The surface this antibody Fv covers on its target, a DsrE/DsrF-like family protein from Bradyrhizobium, is a patchwork of short helical stretches, strands and connecting loops, offering both charged side chains and exposed backbone. Every structure and outcome here is a model's prediction, untested by experiment.

Target sequence: MVYHLSDAKKVNFVLGSIQNHIDGVGGPEHVTIALVIHGPALKAFHRAHANPDISKRVGDFSKDGVELAACGNTMKAQNVTLTDLLPGFANAERGGVVRLAKLQAQGYLYLRP

Starting design: VH: EVQLVQSGAEVKKPGASVKVSCEASGYTFTDYLINWVRQATGQGPEWMGWMNPKSGITGYAQKFQGRVTLTGDTSISTAYMELSSLRSEDTAVYYCARQPLVRGGGPRGALDLWGRGTLVTVSS VL: DIVMTQSPSILSASVGDRVTITCRASQTVGFRLAWYQQKPAEAPKLLIYKASKLQSGVPSRFSGSGSGTEFTLTISSLQPDDFGIYYCQQKFLDDINFGQGTKVEIK

Computed backbone of the complex, before any changes:
Amino acid sequence: MVYHLSDAKKVNFVLGSIQNHIDGVGGPEHVTIALVIHGPALKAFHRAHANPDISKRVGDFSKDGVELAACGNTMKAQNVTLTDLLPGFANAERGGVVRLAKLQAQGYLYLRP
Amino acid sequence: EVQLVQSGAEVKKPGASVKVSCEASGYTFTDYLINWVRQATGQGPEWMGWMNPKSGITGYAQKFQGRVTLTGDTSISTAYMELSSLRSEDTAVYYCARQPLVRGGGPRGALDLWGRGTLVTVSS
Amino acid sequence: DIVMTQSPSILSASVGDRVTITCRASQTVGFRLAWYQQKPAEAPKLLIYKASKLQSGVPSRFSGSGSGTEFTLTISSLQPDDFGIYYCQQKFLDDINFGQGTKVEIK
């Protein structure tokens, strides 16, 4: 499943939804999950701005094999690189929307909580 | 029998194009992605791109963007790889390989069935 | 692009030996790593997917482990049929990348 996050107000809700999904299927090995972040929501994942709860949850998701993708166009607009983001992120260089379409073409189901 | 059957060897001159076919049999063609991977003698495999046969959506390796075109014809369960502006460095064995969809429950993220390969030789 | 680096490049071993091959990724790929065996003049054959899951029909002497950036393929007791070249492969982002290969030779 691919989760689409762009609204800064939905960061905690989307992270919670991902955790509930993993728990509901009985562990991370039973599901393939990606999270694609673009727009204002990405600021919550800057190392300089992320609170400890978000940092912990992102770290846990990375260990669980969740793909964490930041939209390359958003990164340029916010003047950040991968080293400025929490560990575990990948750069969707061709853009977040392009990554979403390609994930769905590979069999991911789309969800925008 | 589940298999991918590729077209025969090709000899091309520099600057030409080549189109390699890959016919699926024994499984539902539209339920899997088709990937193309090439391998020059003495080297590791080099991924070229994937194509979803149902939607026609593709993902290309950056190195081949603009030179490779991946297509399919679902009526004959056949995928195609066309590589243009050939150079001697394009001499390789070209494989098609299927990849399970993420929802499909198979060996996700892996290439679980390969064709036998098509040798493309580019020489002047 | 994620660079996949295998070590060693060539491994000479005797039948019955425990063999370990390492694959390192230039950035995290989570668990999205596969291992392949290629014999001369053949296409690669899938051995392991999701870092540690054994493909159907593959002997249980093959095992995989690791996550993130470091992965291993282990052959617990090398058999004559196991010589060939082994490749790791990631499928985490848009691109697929293979390692350069590890040749396993009979000593």
């Amino acid at each position: 499943m691919v989760y689409h996050l762009s609204d800064a107000k939905k960061v905690n809700f989307v992270l919670g939804s991902i955790q509930n999904h993993i728990d509901g299927v009985g562990g991370p090995e039973h599901v393939t999950i990606a999270l694609v972040i673009h727009g204002p929501a990405l600021k919550a994942f800057h190392r300089a701005h992320a609170n400890p709860d978000i940092s912990k949850r992102v770290g846990d998701f990375s260990k669980d094999g969740v793909e964490l993708a930041a939209c390359g166009n958003t990164m340029k607009a916010q003047n950040v690189t991968l080293t400025d983001l929490l560990p575990g992120f990948a750069n969707a260089e061709r853009g977040g929307v392009v990554r979403l379409a390609k994930l769905q073409a590979q069999g991911y189901l789309y969800l925008r909580p | 029998e589940v298999q991918l059957v590729q077209s025969g060897a090709e000899v091309k001159k520099p600057g030409a194009s080549v189109k390699v076919s890959c016919e699926a049999s024994g499984y539902t063609f539209t339920d899997y992605l088709i990937n193309w991977v090439r391998q020059a003698t003495g080297q590791g495999p080099e991924w070229m791109g994937w194509m979803n046969p149902k939607s026609g959506i593709t993902g290309y390796a950056q190195k081949f963007q603009g030179r490779v075109t991946l297509t399919g014809d679902t009526s004959i369960s056949t995928a195609y790889m066309e590589l243009s502006s050939l150079r001697s460095e394009d001499t390789a064995v070209y494989y098609c390989a299927r990849q399970p969809l993420v929802r499909g429950g198979g060996p996700r993220g892996a290439l679980d069935l390969w064709g036998r390969g098509t040798l493309v030789t580019v020489s002047s | 692009d994620i660079v996949m680096t295998q070590s060693p490049s060539i491994l000479s071993a005797s039948v019955g030996d425990r063999v370990t091959i390492t694959c390192r990724a230039s950035q995290t790929v989570g668990f999205r790593l596969a291992w392949y065996q290629q014999k001369p003049a053949e296409a690669p054959k899938l051995l392991i997917y999701k870092a540690s899951k054994l493909q159907s029909g593959v002997p249980s002497r093959f095992s995989g482990s690791g996550s993130g950036t470091e992965f291993t393929l282990t052959i617990s007791s090398l058999q004559p049929d196991d010589f060939g070249i082994y490749y790791c492969q990631q499928k985490f982002l848009d691109d697929i990348n293979f390692g350069q290969g590890t040749k396993v030779e009979i000593k």

Numbering runs sequentially along each chain, not by an antibody scheme. At the start, the heavy chain covers the target's helix around A105 and Q106 and the loop after it, while the light chain meets target G65, E67, A90 and R99.

What happens with heavy-chain R108N, in CDR-H3, and light-chain V29I, in CDR-L1? The pair is predicted to boost binding greatly and becomes the running best. Asparagine keeps arginine's hydrogen bond to target T32 and also nestles against it, while position 29 has no steady target contact either way. A compact, neutral side chain may suit T32, but heavy-chain R103 also loses its hold on target G107 and L109, so the contacts hardly explain so large a gain.

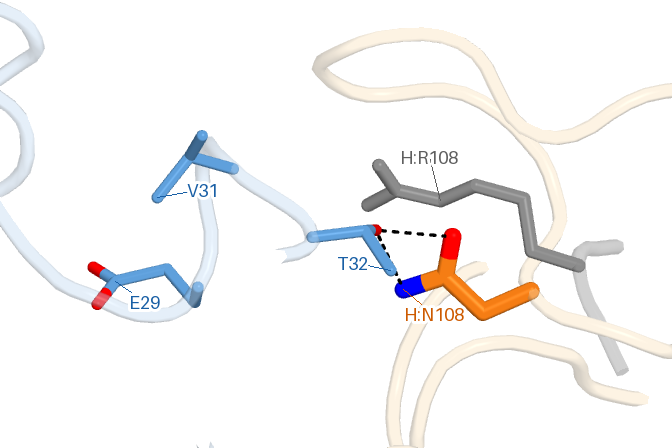
Heavy-chain R108N beside target E29, V31 and T32, with the old side chain gray, the new one orange and the target's residues blue. Throughout, dashed lines are the polar contacts of just the one model drawn; the discussion ignores those that don't recur across predictions.

How do heavy-chain W50Q and T58E fare in CDR-H2? They are predicted to diminish binding. Tryptophan lies across target K102, A105 and Q106, whereas glutamine only grazes Q106, and light-chain K91 loses its hydrogen bond to that residue. Position 58 merely brushes target K102 before and after. Losing the broad ring is the likely cost.

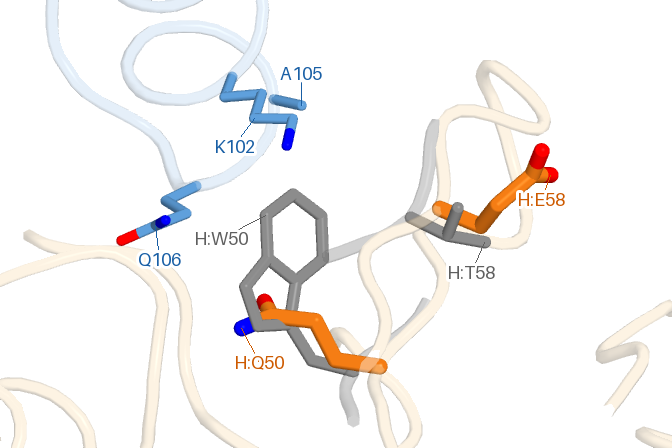
Heavy-chain W50Q and T58E with target K102, A105 and Q106.

And heavy-chain V102R with light-chain G30S? This design is far less likely to bind, by the model. Valine fits among target T32, Q106, G107 and Y108. Arginine keeps the backbone bond to Q106, bonds to Y108 and forms a salt bridge with E67, but leaves T32 and G107. Serine adds bonds to the target backbone at S62 and G65. Meanwhile light-chain R32 loses its bonds to target I33 and Y108, suggesting that the new arginine crowds an occupied site.

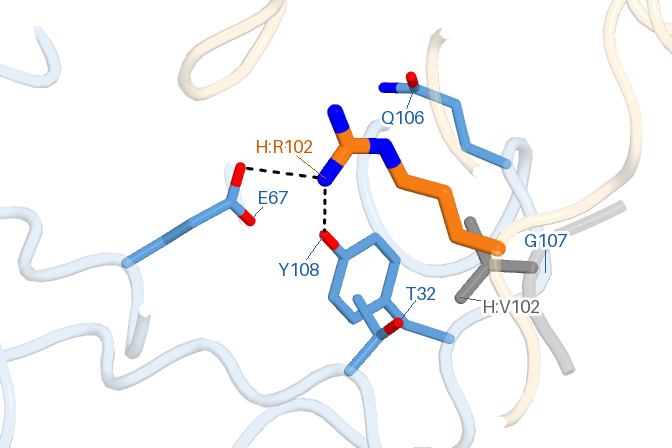
Heavy-chain V102R with target T32, E67, Q106, G107 and Y108.

What do heavy-chain D31S and G105N do? Predicted binding stays about the same, and so the running best stands. Position 31, in CDR-H1, makes no lasting contact. In CDR-H3, asparagine hydrogen-bonds to target H30, which glycine only skims, but light-chain K50 loses its bond to target E29. The gain and loss may cancel.

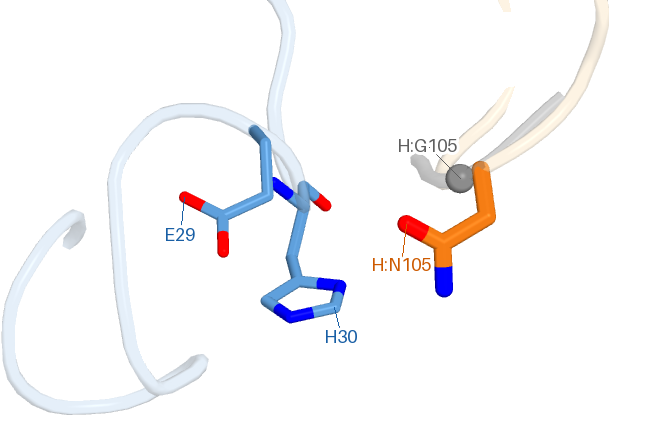
Heavy-chain G105N near target E29 and H30.

What of heavy-chain W50S with T58D? By the model, the result is less likely to bind. Serine gives up the tryptophan's contacts with target K102, A105 and Q106, and aspartate only grazes K102. As in the second round, the missing ring is the natural suspect, though both rounds also put an acid at 58.

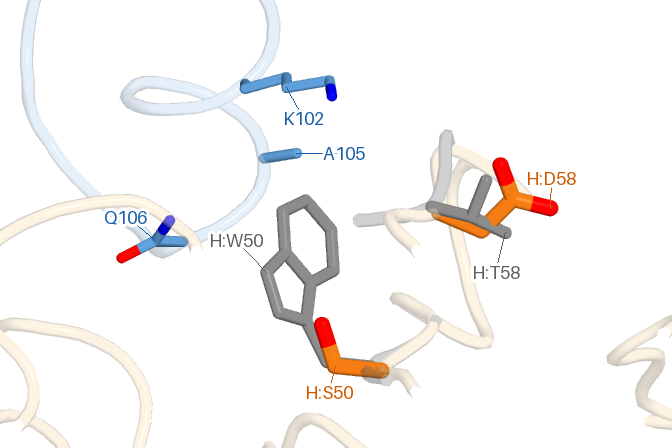
Heavy-chain W50S and T58D with target K102, A105 and Q106.

Where do heavy-chain S55Y and L101W lead? They are predicted to diminish binding. Tyrosine loses serine's faint touch on target A105. At 101, in CDR-H3, leucine rests on target Q106 and G107, while tryptophan shifts to A105 and Q106. Neighbouring heavy-chain V102 loses its backbone bond to Q106 and its contact with target T32, so the bulky ring may push the loop out of register.

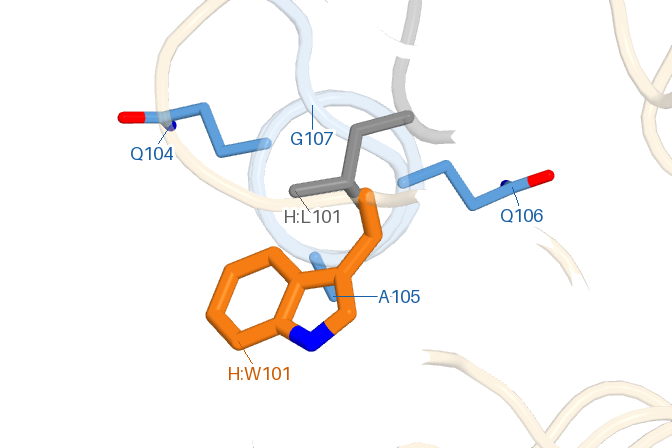
Heavy-chain L101W with target A105, Q106 and G107.

How does the design respond to heavy-chain V102A and light-chain L93F? The model sees little change in binding, and neither mutation is kept. Alanine touches less than valine but retains target Y108 and the backbone bond to Q106, although heavy-chain N108 loses its bond to target T32. In CDR-L3, phenylalanine covers target E67 and A90 just as leucine does. The backbone at heavy-chain 102 may matter more than a full-sized side chain.

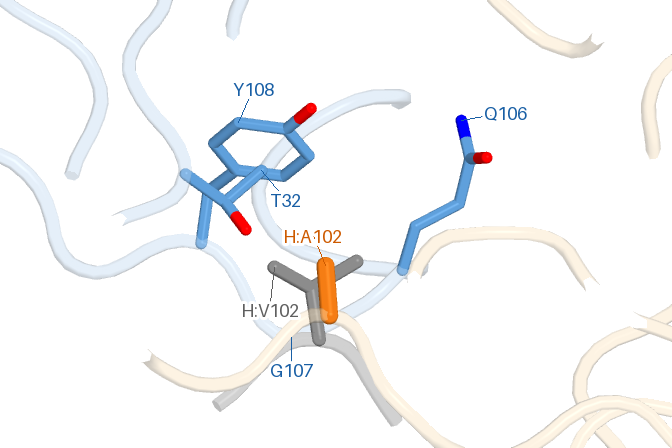
Heavy-chain V102A with target T32, Q106, G107 and Y108.

What follows from heavy-chain N52T and light-chain R32L? The design becomes less likely to bind, by the model. Threonine, in CDR-H2, touches target A105 without asparagine's bond to its backbone. Arginine, in CDR-L1, bonds to target Y108 and the backbone of I33 and G65, while leucine makes no steady contact. Backbone groups need polar partners, so either loss could be responsible.

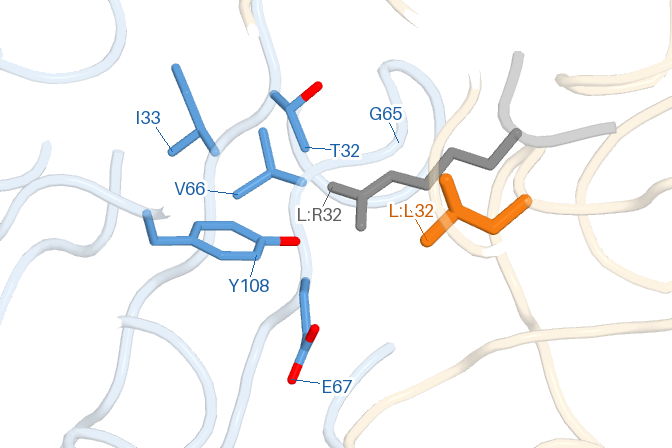
Light-chain R32L with target I33, G65 and Y108.

Now, what about light-chain F31D and F92R? Together they are predicted to diminish binding. Position 31 trades a faint contact with target P28 for one with G65. At 92, phenylalanine lies along target G65, V66 and E67, but arginine swings toward A90 and the backbone of L68 and G88. Light-chain R32 also loses its bond to target Y108. The new bonds apparently fail to repay the disturbance.

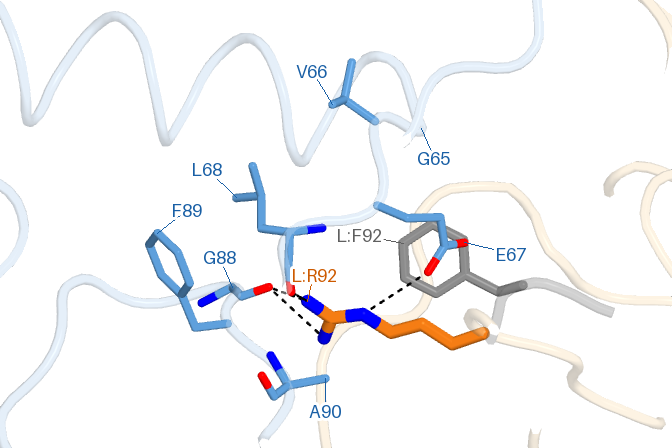
Light-chain F92R with target G65, V66, E67, L68, G88 and A90.

What comes of heavy-chain V102I and G104S? Predicted binding is essentially level, leaving the running best in place. Isoleucine keeps valine's backbone bond to target Q106 and its contacts apart from G107. Serine, like glycine, only skirts target H30, V31 and T32. These conservative mutations leave the interface much as it is.

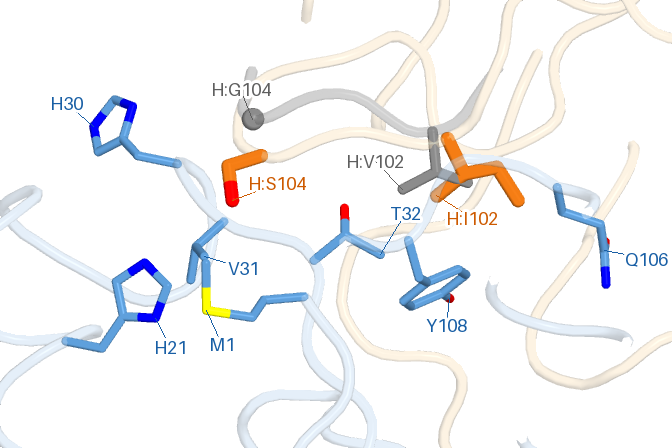
Heavy-chain V102I and G104S with target H30, V31, T32, Q106 and Y108.

How do heavy-chain R103N and G109L turn out in CDR-H3? They are predicted to boost binding, and both enter the running best. Arginine has no steady contact by now, whereas asparagine settles against target G107 and L109 and makes a backbone-to-backbone bond with G107. Leucine lightly touches target T32 and Y108, which glycine does not. A closer fit along the target's loop plausibly outweighs the losses, which include heavy-chain N108's bond to T32 and light-chain K50's to target E29.

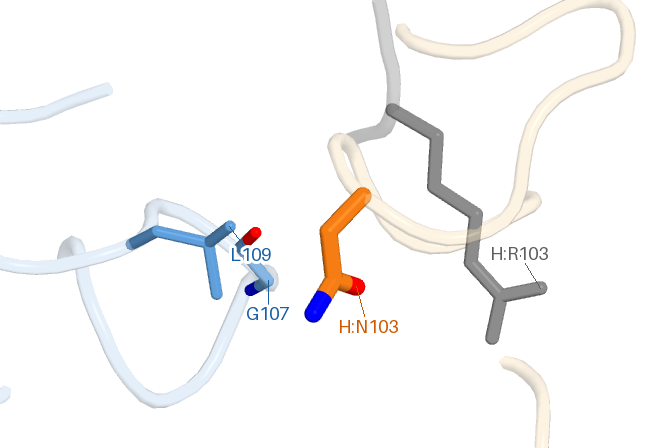
Heavy-chain R103N against target G107 and L109.

What if heavy-chain N108R accompanies light-chain L93N? By the model, that design is less likely to bind. Position 108 only brushes target T32 with either side chain. At 93, asparagine loosens leucine's snug contact with target E67 and A90, although light-chain K50 regains its bond to target E29. Lost nonpolar cover could explain the drop, but so could undoing a mutation from the first round.

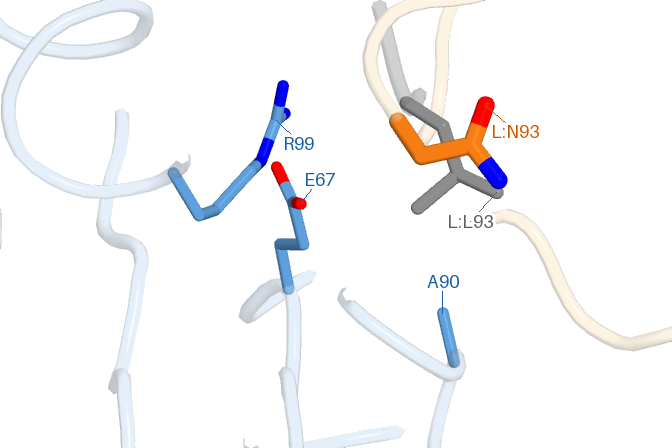
Light-chain L93N with target E67, A90 and R99.

And heavy-chain N103Y with light-chain L93F? They make no real difference to predicted binding and are set aside. Tyrosine gives up target G107 but keeps L109, adds contact with M1 and Y108, and bonds to the backbone of M1 and T32. Phenylalanine again matches leucine at target E67 and A90. One foothold seems to replace another.

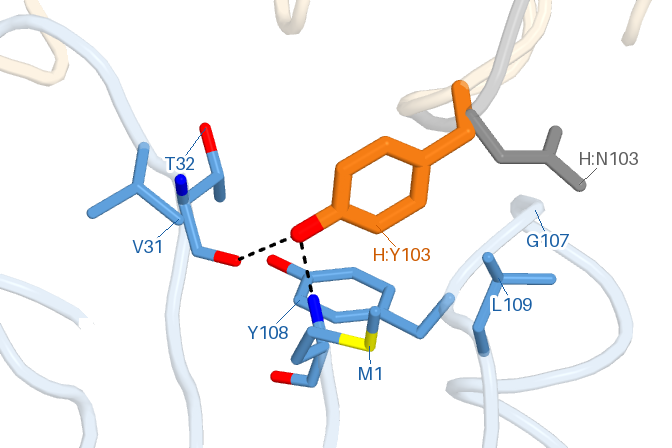
Heavy-chain N103Y with target M1, T32, G107, Y108 and L109.

What do we get from heavy-chain I57W and light-chain F92S? The design is about as likely to bind, by the model, so the running best holds. In CDR-H2, tryptophan extends isoleucine's contact with target A105 to A101 and K102. Serine leaves target G65 and V66 and only grazes E67, and light-chain R32 and L93 rearrange their contacts. Wider cover of the helix may offset the lost phenylalanine.

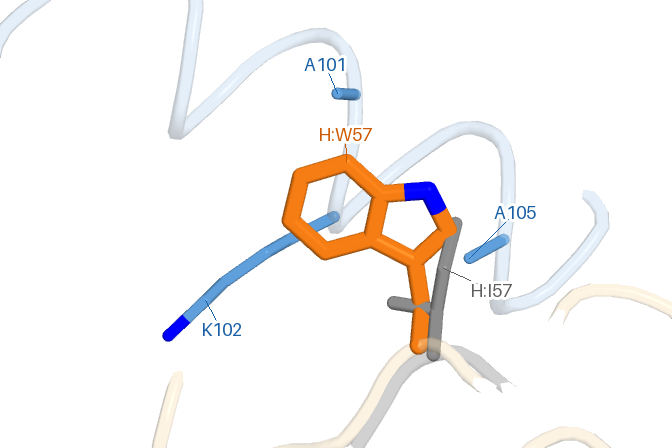
Heavy-chain I57W with target A101, K102 and A105.

What is the effect of heavy-chain N52F with light-chain R32T? The pair is predicted to diminish binding sharply. Phenylalanine leans on target A105 but cannot hydrogen-bond to it. Threonine, perhaps too short, loses arginine's bonds to target I33, G65 and Y108. These same bonds vanish in the eighth round, which suggests that at least one of the two positions needs a well-placed donor.

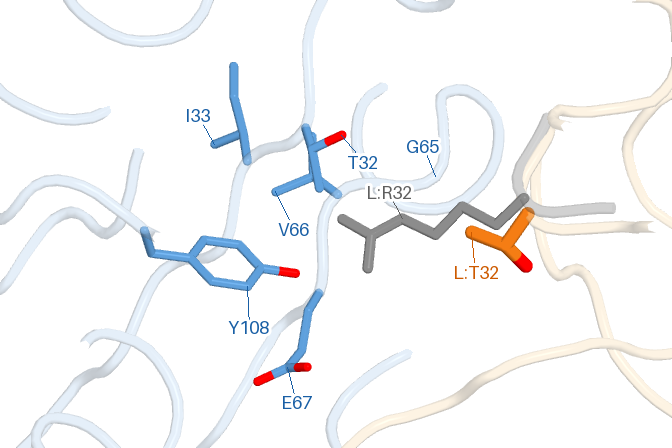
Light-chain R32T with target I33, G65 and Y108.

How do light-chain F31Y and R32N fare? This design is more likely to bind, by the model, and takes over as the running best. Tyrosine rests on target P28 and E29, as phenylalanine does by this stage. Asparagine drops the bonds to target I33 and Y108 but keeps the one to G65, which leucine and threonine both lose. Heavy-chain N108 regains its bond to target T32, and light-chain K50 bonds to the backbone of target V31. A compact donor may hold G65 while letting its neighbours settle, though tyrosine could share the credit.

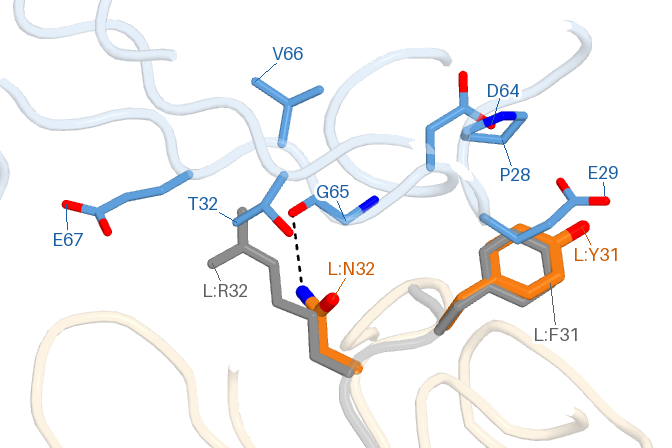
Light-chain R32N and F31Y with target P28, E29, T32 and G65.

That design is the best overall, far more likely to bind than the start, by the model, and its predicted interface is confident. It carries heavy-chain R103N, R108N and G109L and light-chain V29I, F31Y and R32N.

Final design: VH: EVQLVQSGAEVKKPGASVKVSCEASGYTFTDYLINWVRQATGQGPEWMGWMNPKSGITGYAQKFQGRVTLTGDTSISTAYMELSSLRSEDTAVYYCARQPLVNGGGPNLALDLWGRGTLVTVSS VL: DIVMTQSPSILSASVGDRVTITCRASQTIGYNLAWYQQKPAEAPKLLIYKASKLQSGVPSRFSGSGSGTEFTLTISSLQPDDFGIYYCQQKFLDDINFGQGTKVEIK

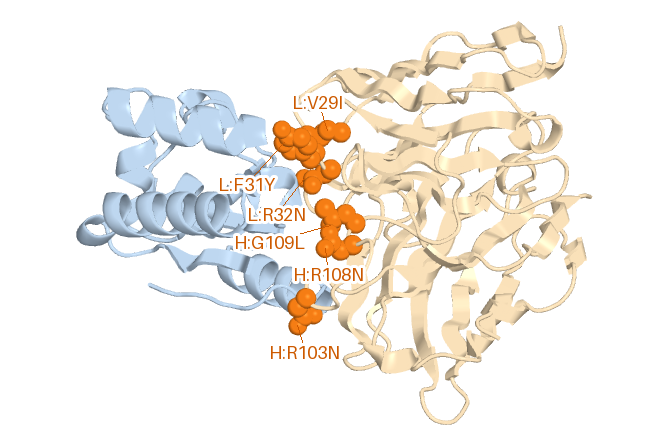
The whole final complex, with the target pale blue, the binder pale orange and side chains that differ from the start as orange spheres.

So what does this target want? Since the mutations come in pairs, each preference is an inference. Over the target's helix at A105 and Q106, the predictions favor a broad ring at heavy-chain 50 and asparagine at 52. Along the loop that follows, they favor leucine at heavy-chain 101, a small or medium nonpolar residue at 102 with its backbone bonded to Q106, and asparagine or tyrosine at 103. Near target T32, they favor asparagine at heavy-chain 108 and leucine at 109.

For the light chain, they favor a ring at 31 against target P28 and E29, asparagine at 32 for the G65 backbone, and leucine or phenylalanine at 93 over E67 and A90. The light-chain K91 bond to target Q106 and D94 salt bridge with target R99 are present in both starting and final designs, though neither residue is varied.

The predictions disfavor arginine at heavy-chain 102 or light-chain 92, tryptophan at heavy-chain 101, shrinking heavy-chain 50, and giving up the backbone bonds from heavy-chain 52 and light-chain 32 together. Above all, they favor side chains that fit without dislodging their neighbours, since a new hydrogen bond or salt bridge is no guarantee of a gain.